Antibody side chains at the surface of a DUF2726 protein

A surface that mixes aliphatic side chains, amides and charges poses a problem of desolvation. Covering its nonpolar parts is favorable, but each polar group buried along with them needs a partner to replace the water it loses. An antibody Fv faced that problem on a DUF2726 domain-containing protein from Pseudomonadota.

Target, possibly one domain of the protein: MDFNYRAKRIMTSNEVEFFQRLRRANPGGYVFPQVAFSALLEPSSRNKWAAFKHISQKRVDYAIYNNRLELLCIVELDDRTHHPKKDAVRDAAFASAGIVTLRWQASNKPDETQIRTQLEQFKVI

Starting Fv: VH: EVQLQQSGPELVKPGASVKMSCKASGYTINFRLSHWVKQKPGQGLEWIGYIDTRSGKTKYNEKFKGKATLTSDKSSSTAYMELSSLASEDSAVYYCARGPALYLFFYWGQGTLVTVSA VL: NIMMTQSPSSLAVSAGEKVTMSCKSSQSLQYPNSLDNGLAWYQQKPGQSPKLLIYWASTRYSGVPDRFTGSGSGTDFTLTISSVQAEDLAVYYCHQSYSGATFGGGTKLEIK

Predicted complex (target, then binder):
């Protein structure tokens, strides 16, 4: 029969709070939550179909942009149960496109000043 | 794939100047900083400085201020380094390097050999 | 100024052996409120340019074999090659990327 759906929130309350920190740390720029890998990456290798399948259904927690809508970096807010090997595969995929990932623990989030300090290294994009 | 192509080797006399180039090509997004690194024969790596190829902003290792001058052509994604008042201690391979952040060197050029000989 | 010290300056091992080399900084390289450290490892094979192996102390760059492992934090860092292969003959440099760019003196790896 027909499929039914209900609305859901784009972020948890903790993720919303961190989103606001990221926004304050990136004045004049943009922060986009829950961005699909396919919005940020495209295959450059011979086996495009397999590469598309590899990145389908995956999202980053936050994508950080400057005021010209140029991507500065990816930000991941990891919970206690994150898997380091899966993180390495994700980060390598972005690194192959020249995109770096900043990772922070949800249980020990940086404040606005600490985030701004880290983002300074990407202000040359 | 991102490639950094550097200009060919230089044989120069003491007191002269030399200008070398580093051109980026490939699937590069926002790799504007061109870093330069010195390596004397049989020795380690020493950071010289960088130039932002879009804005022209530079930063130098204090040791190389007055020796190295960094310039760029943003229309071609080419960075240049000029070494002045060459002496024997300036004989080295000079690399350019780029990456997505201030001091992450994801990509390296093949190097430019400078030989200072009387 | 952050000083970087590598040890040993050289070593020789047989293919298949495990290799560990050390890099120490004069100040902490750990970013505030982060587990990340501003430290990278580069491999330079004879006659070649340096190539990135590891950044932020433990993040393997794209295409780097998993036999290469970076570890450590603060001021003490280690590069480990779990089973050395003939093509690993190179000089390995650590590099602080925390507040500027300082390279260590290098560790030369030879294969017996």

All structures and binding outcomes described here were computed rather than measured. Antibody residues are marked VH or VL and numbered sequentially along each chain; unmarked residues belong to the target. Each round edited the best design so far, called the parent, and was compared with it.

1. VH p.Asn30Thr, in CDR-H1, left predicted binding essentially unchanged. The asparagine had no stable contact with the target, and the threonine only grazed Ile125. Exchanging small polar side chains at the rim apparently mattered little, and the starting design remained the parent.

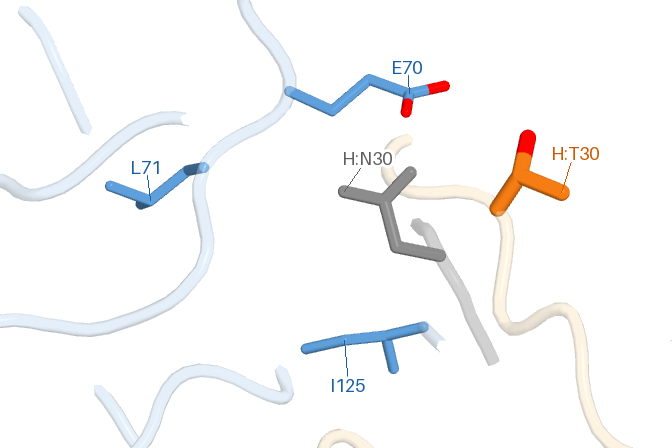
VH p.Asn30Thr is shown with Glu70, Leu71 and Ile125, with the old side chain gray, the new one orange and target residues blue. Each close-up shows one of several predicted models, with close polar atoms joined by dashes; only those that persist from model to model count as bonds in the text.

2. With VL p.Asp36Asn, in CDR-L1, the modelled interaction got stronger. The aspartate had only brushed Arg103, whereas the asparagine formed a hydrogen bond with Gln118. An amide has nearly the shape of a carboxylate, but it can donate hydrogen bonds and costs less to desolvate, which probably suited this neutral partner. The edit was carried forward.

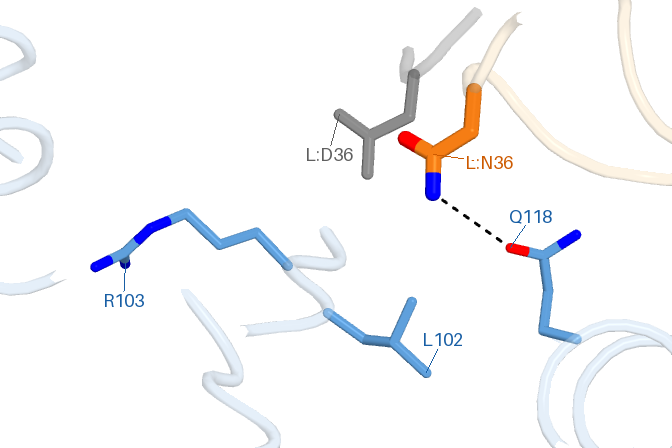
VL p.Asp36Asn is shown with Leu102, Arg103 and Gln118.

3. VL p.Asn33Asp, in the same loop, greatly reduced predicted binding. The asparagine had rested against Gln114, but the edited antibody could not be placed reliably, so there were no new contacts to interpret. The cost of bringing a negative charge into this part of the interface was one possible cause. The parent was kept.

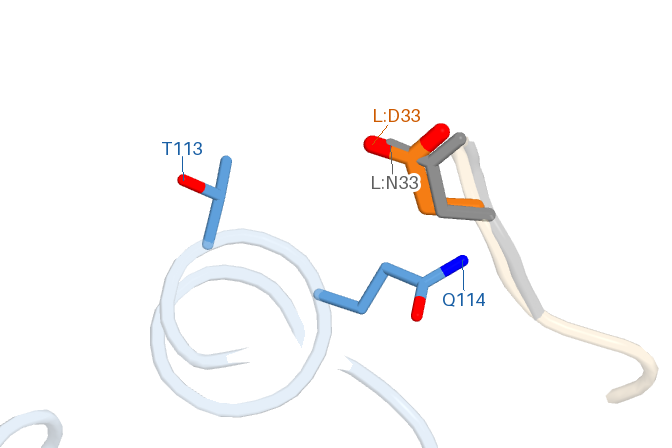
VL p.Asn33Asp is shown with Thr113 and Gln114.

4. The predicted effect of VL p.Tyr31Val, also in CDR-L1, was negative. Both side chains lay against Gln118, but VL Asn36 lost its hydrogen bond to that residue, and VL Trp56 lost its packing against Gln121. VL Asn33 traded Gln114 for Asn108 and Lys109. The aromatic ring may have supported its neighbors in a way the short, branched valine could not, and the tyrosine stayed.

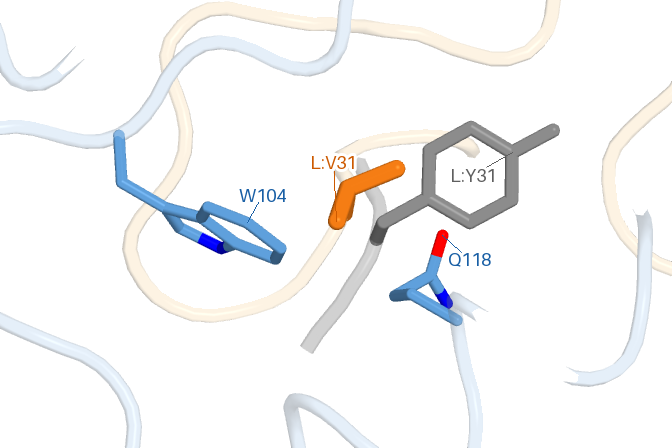
VL p.Tyr31Val is shown with Trp104 and Gln118, with the old binder laid onto the new pose.

5. Pairing VH p.Phe31Leu in CDR-H1 with VL p.Ser34Lys in CDR-L1 weakened the modelled interaction. The phenylalanine had covered Gly98, which the leucine hardly reached, and the lysine did not keep the serine's faint contact with Gln118. VH Tyr107 gained packing against Gly98, while VH Leu33 lost it at Val124. Glycine leaves backbone exposed for a flat ring to lie on, so losing the phenylalanine was a plausible but unisolated cause. Neither edit was kept.

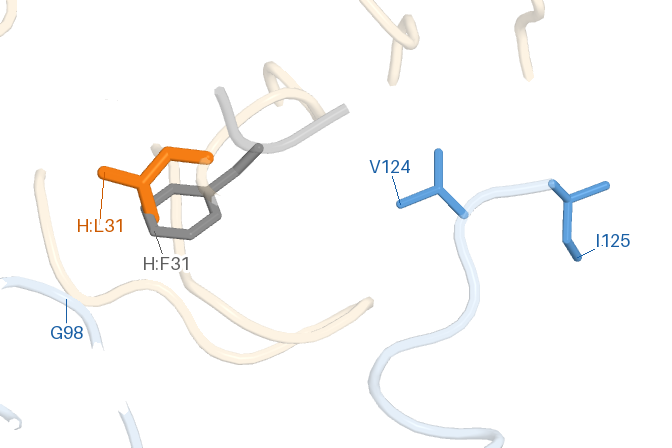
VH p.Phe31Leu is shown with Gly98, Val124 and Ile125.

6. Combining VH p.Ala101Leu in CDR-H3 with VL p.Ser97Tyr in CDR-L3 improved predicted binding. Like the alanine, the leucine sat against Gln121 and Phe122, presumably burying more nonpolar surface. The tyrosine just reached Gln121, where the serine had made no lasting contact. VL Tyr31 gained a hydrogen bond to Gln121, and VL Asn33 bonded to Asn108 and the Lys109 backbone, although losses included the salt bridge from VH Arg54 to Glu70. Credit could not be divided, and both edits entered the parent.

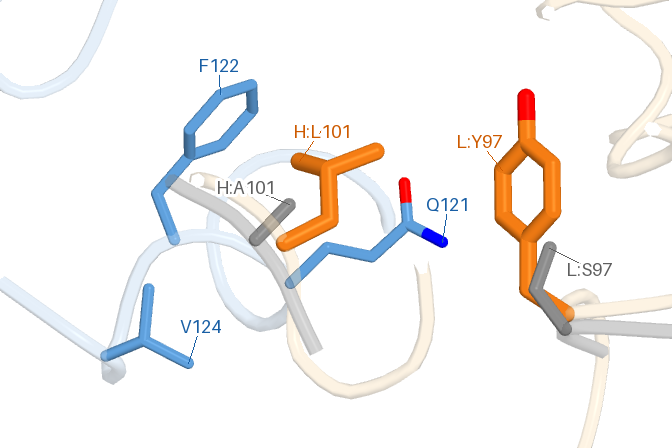
VH p.Ala101Leu and VL p.Ser97Tyr are shown with Gln121, Phe122 and Val124.

7. VL p.Asn36Trp in CDR-L1 and VL p.Trp56Asn in CDR-L2 together had a negative predicted effect. VL Trp56 had covered Val100 and Leu102 and hydrogen-bonded to the Thr101 backbone; its replacement held no stable contact. The new VL Trp36 packed against Val100, Leu102 and Gln118, where this parent's asparagine had made only light contacts. An indole supplied from another loop apparently did not substitute for the original's combined packing and hydrogen bonding. Both edits were dropped.

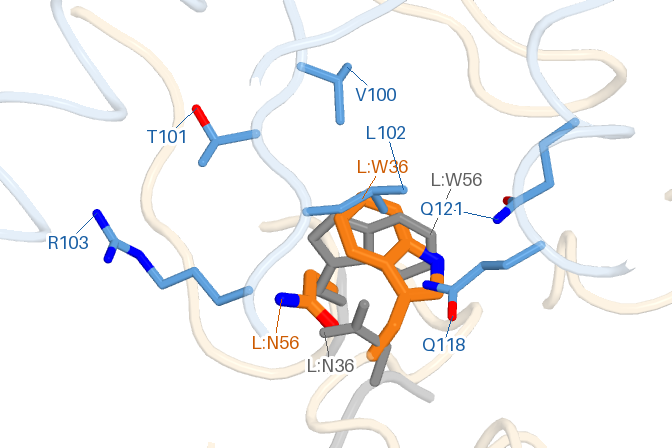
VL p.Asn36Trp and VL p.Trp56Asn are shown with Val100, Thr101, Leu102 and Gln118.

8. After VH p.Pro100Trp in CDR-H3 and VL p.Tyr97Asn in CDR-L3, the modelled interaction became far weaker. The proline had sat against Val100, and the tyrosine had skimmed Gln121. No trustworthy arrangement of the new complex emerged. Replacing a compact, backbone-restraining residue with a bulky indole could have disrupted the loop, but contacts could not confirm this. The parent stood.

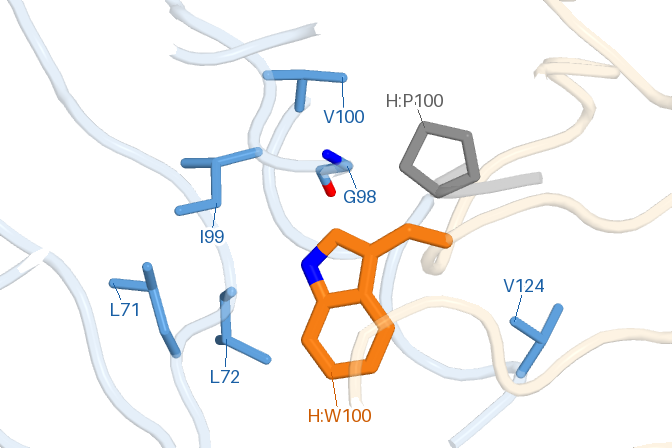
VH p.Pro100Trp is shown with Gly98, Ile99, Val100 and Val124.

9. VH p.Asn30Thr returned alongside VL p.Asn33Gly, and the predicted effect was positive. The threonine remained peripheral, near Val124 and Ile125. The glycine gave up hydrogen bonds to Asn108 and the Lys109 backbone, and lay lightly against Trp104, Asn108, Pro110 and Gln114. Because the threonine alone had been neutral in an earlier parent, glycine was the likelier contributor, perhaps by letting CDR-L1 relax. The contacts themselves did not explain the gain. Both edits were carried forward.

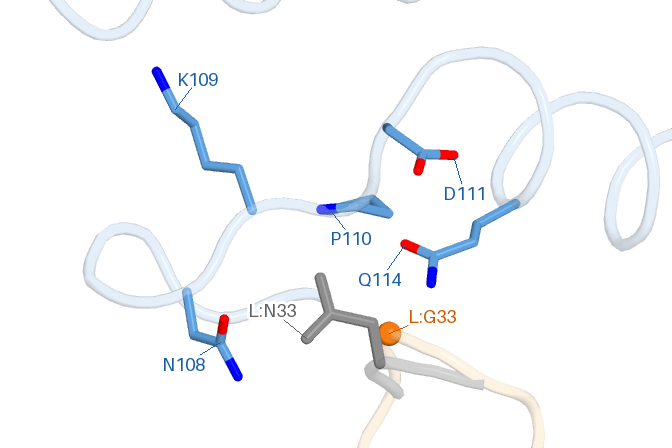
VL p.Asn33Gly is shown with Asn108, Lys109, Pro110 and Gln114.

10. The CDR-H3 edits VH p.Pro100Thr and VH p.Tyr107Arg reduced predicted binding sharply. The threonine kept the proline's contact with Val100 and added Gly98. The arginine only brushed Ser96, where the tyrosine had skimmed Ala95, Ala97 and Gly98. The antibody also shifted, taking VH Ile29 off Ile99 and Ile125, and VH Phe31 off Ile125. A new salt bridge from VH Arg32 to Glu70 apparently could not compensate, and neither edit was retained.

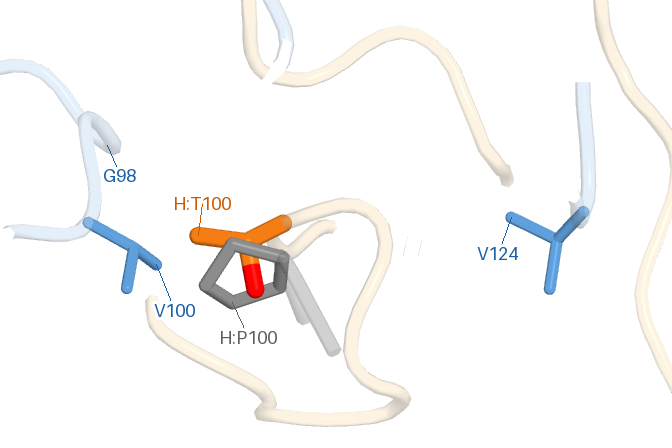
VH p.Pro100Thr is shown with Gly98, Val100 and Val124.

11. With VH p.Ile29Glu in CDR-H1 and VH p.Leu102Asn in CDR-H3, the modelled interaction got weaker. The glutamate lost the isoleucine's packing against Ile99 and Ile125. The asparagine preserved the leucine's packing and main-chain hydrogen bond with Gln121 and added bonds to the backbones of Glu120 and Lys123, but lost Val124. Such bonds largely replace bonds to water, so they probably did not repay the lost hydrophobic burial. The parent was kept.

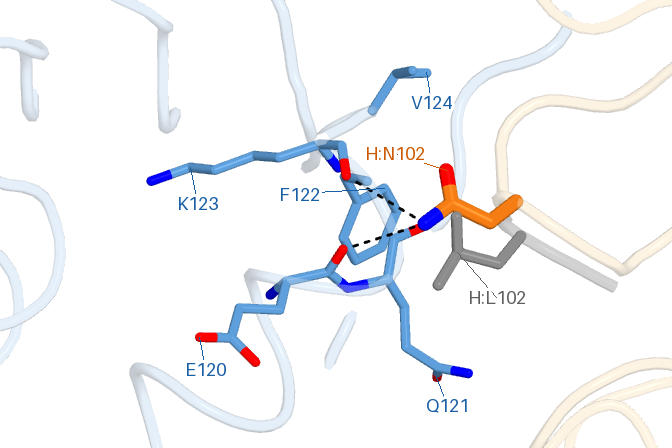
VH p.Leu102Asn is shown with Glu120, Gln121, Lys123 and Val124.

12. VL p.Tyr55Trp, in the framework beside CDR-L2, reduced predicted binding. The tyrosine had lightly touched Asp91, Ala95 and Val100, and the tryptophan packed more fully against Val100. However, VH Phe106 lost that same partner, and VL Trp56 lost both Leu102 and its hydrogen bond to the Thr101 backbone. The larger ring seemed to crowd out well-placed neighbors, and it was not kept.

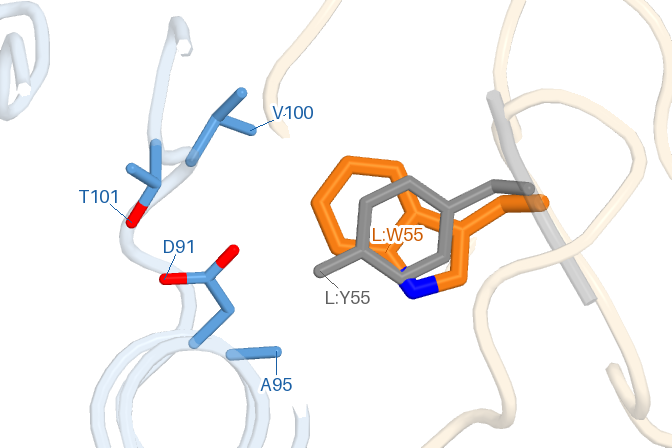
VL p.Tyr55Trp is shown with Asp91, Ala95, Val100 and Thr101.

13. The reversion VH p.Leu101Ala, made with VL p.Tyr61Phe in CDR-L2, had a strongly negative predicted effect. The alanine still met Gln121 and Phe122, and the phenylalanine still met Ala95, though VH Ile29 and VH Phe31 came off Ile125. Reduced burial by alanine would fit round 6, but the missing tyrosine hydroxyl could also have mattered. The local contacts did not explain so large a change. Both edits were discarded.

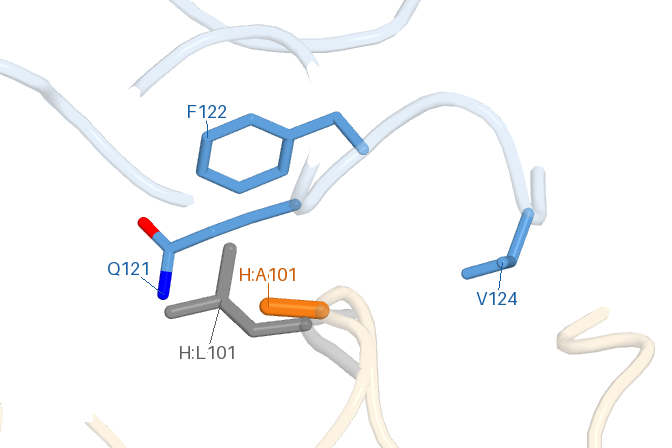
VH p.Leu101Ala is shown with Gln121, Phe122 and Val124.

14. In CDR-H1, VH p.Ile29Leu plus VH p.Phe31Leu weakened the modelled interaction. The isoleucine had packed against Ile99 and Ile125, and the phenylalanine against Gly98 and Ile125. Afterward, VH Leu29 had no persistent partner and VH Leu31 merely grazed Val124. Since both positions stayed hydrophobic, side-chain shape was the likely issue. The parent remained in place.

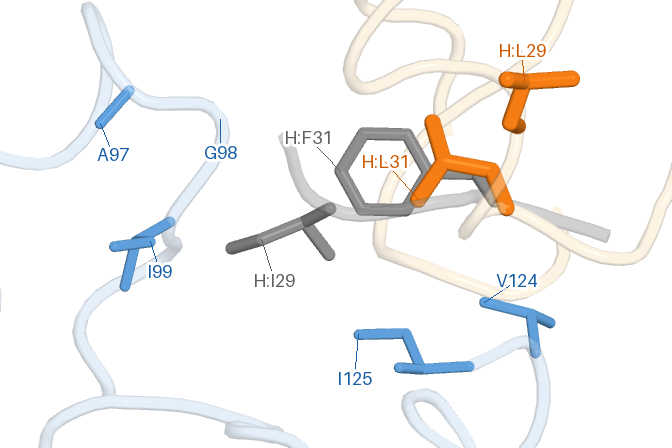
VH p.Phe31Leu and VH p.Ile29Leu are shown with Gly98, Ile99, Val124 and Ile125.

15. When VH p.Leu101Ile was combined with VL p.Tyr55His, predicted binding was reduced. The isoleucine kept Gln121 and Phe122 and added Val100, but neighboring VH Leu102 lost its packing against Gln121. Of the tyrosine's light contacts, the histidine retained only Ala95. Branching nearer the backbone may have disturbed CDR-H3, or the smaller framework ring may have fitted less well. Neither edit was adopted.

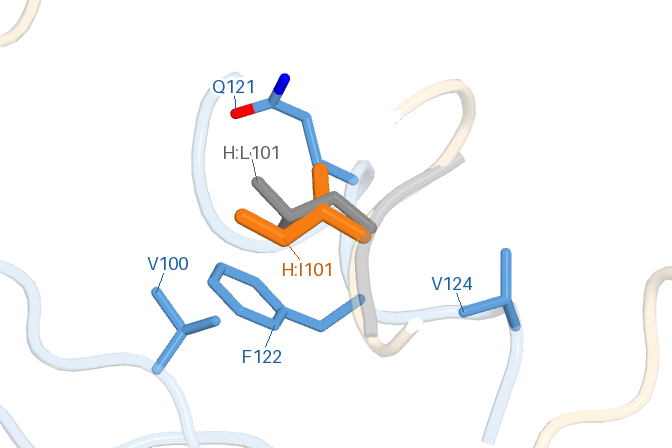
VH p.Leu101Ile is shown with Val100, Gln121, Phe122 and Val124.

16. For VH p.Phe31Leu with the reversion VL p.Asn36Asp, the predicted effect was negative. The ring's packing against Gly98 and Ile125 gave way to faint leucine contacts with Val124 and Ile125. The aspartate lost the hydrogen bond to Gln118, only brushing it, Leu102 and Arg103. Both losses agreed with earlier rounds, though their shares could not be separated. The parent was retained.

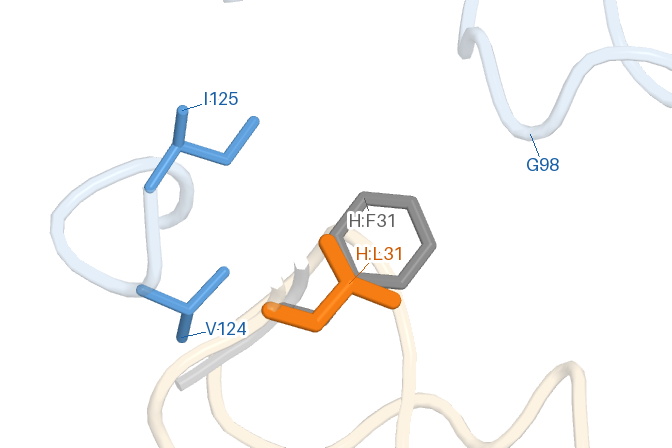
VH p.Phe31Leu is shown with Gly98, Val124 and Ile125.

The best design overall came from round 9. It carried VH p.Asn30Thr, VH p.Ala101Leu, VL p.Asn33Gly, VL p.Asp36Asn and VL p.Ser97Tyr. Its predicted binding was greatly improved over the start, and its interface was modelled with confidence.

Final Fv: VH: EVQLQQSGPELVKPGASVKMSCKASGYTITFRLSHWVKQKPGQGLEWIGYIDTRSGKTKYNEKFKGKATLTSDKSSSTAYMELSSLASEDSAVYYCARGPLLYLFFYWGQGTLVTVSA VL: NIMMTQSPSSLAVSAGEKVTMSCKSSQSLQYPGSLNNGLAWYQQKPGQSPKLLIYWASTRYSGVPDRFTGSGSGTDFTLTISSVQAEDLAVYYCHQYYSGATFGGGTKLEIK

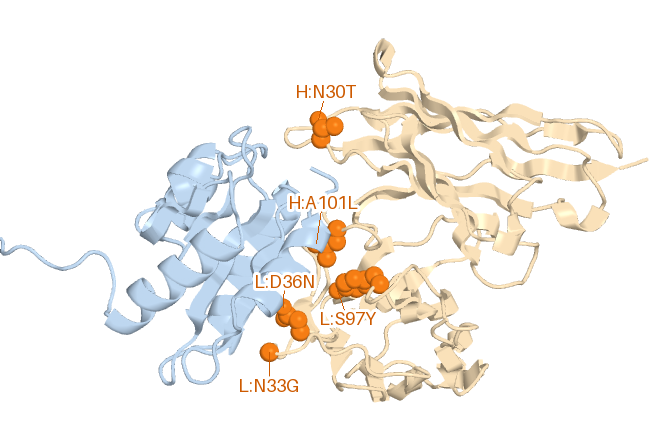
The whole final complex is shown with the target pale blue, the binder pale orange and side chains that differ from the start as orange spheres.

The predictions favored closely fitted hydrophobic side chains over the target's nonpolar surface. VH Ile29 and VH Phe31 covered Gly98, Ile99 and Ile125, while VH Leu101 and VH Leu102 covered Gln121, Phe122 and Val124. Compact VH Pro100 and aromatic VH Phe106 and VL Trp56 surrounded Val100. Hydrogen bonds from VH Arg32, VH Leu102 and VL Trp56 to the target's backbone accompanied this packing. Along the amide-rich edge, the predictions favored neutral residues: an amide at VL 36 for Gln118, a tyrosine at VL 31 for Gln118 and Gln121, and probably glycine at VL 33.

The predictions disfavored aspartate at VL 33 or VL 36, valine at VL 31 and extra bulk at VL 55. Paired edits, which gave less certain evidence, also argued against replacing VH Ile29, VH Phe31, VH Pro100, either CDR-H3 leucine or VL Trp56. Even conservative exchanges needed caution, and a new contact seldom helped predicted binding when it came at the expense of the central packing.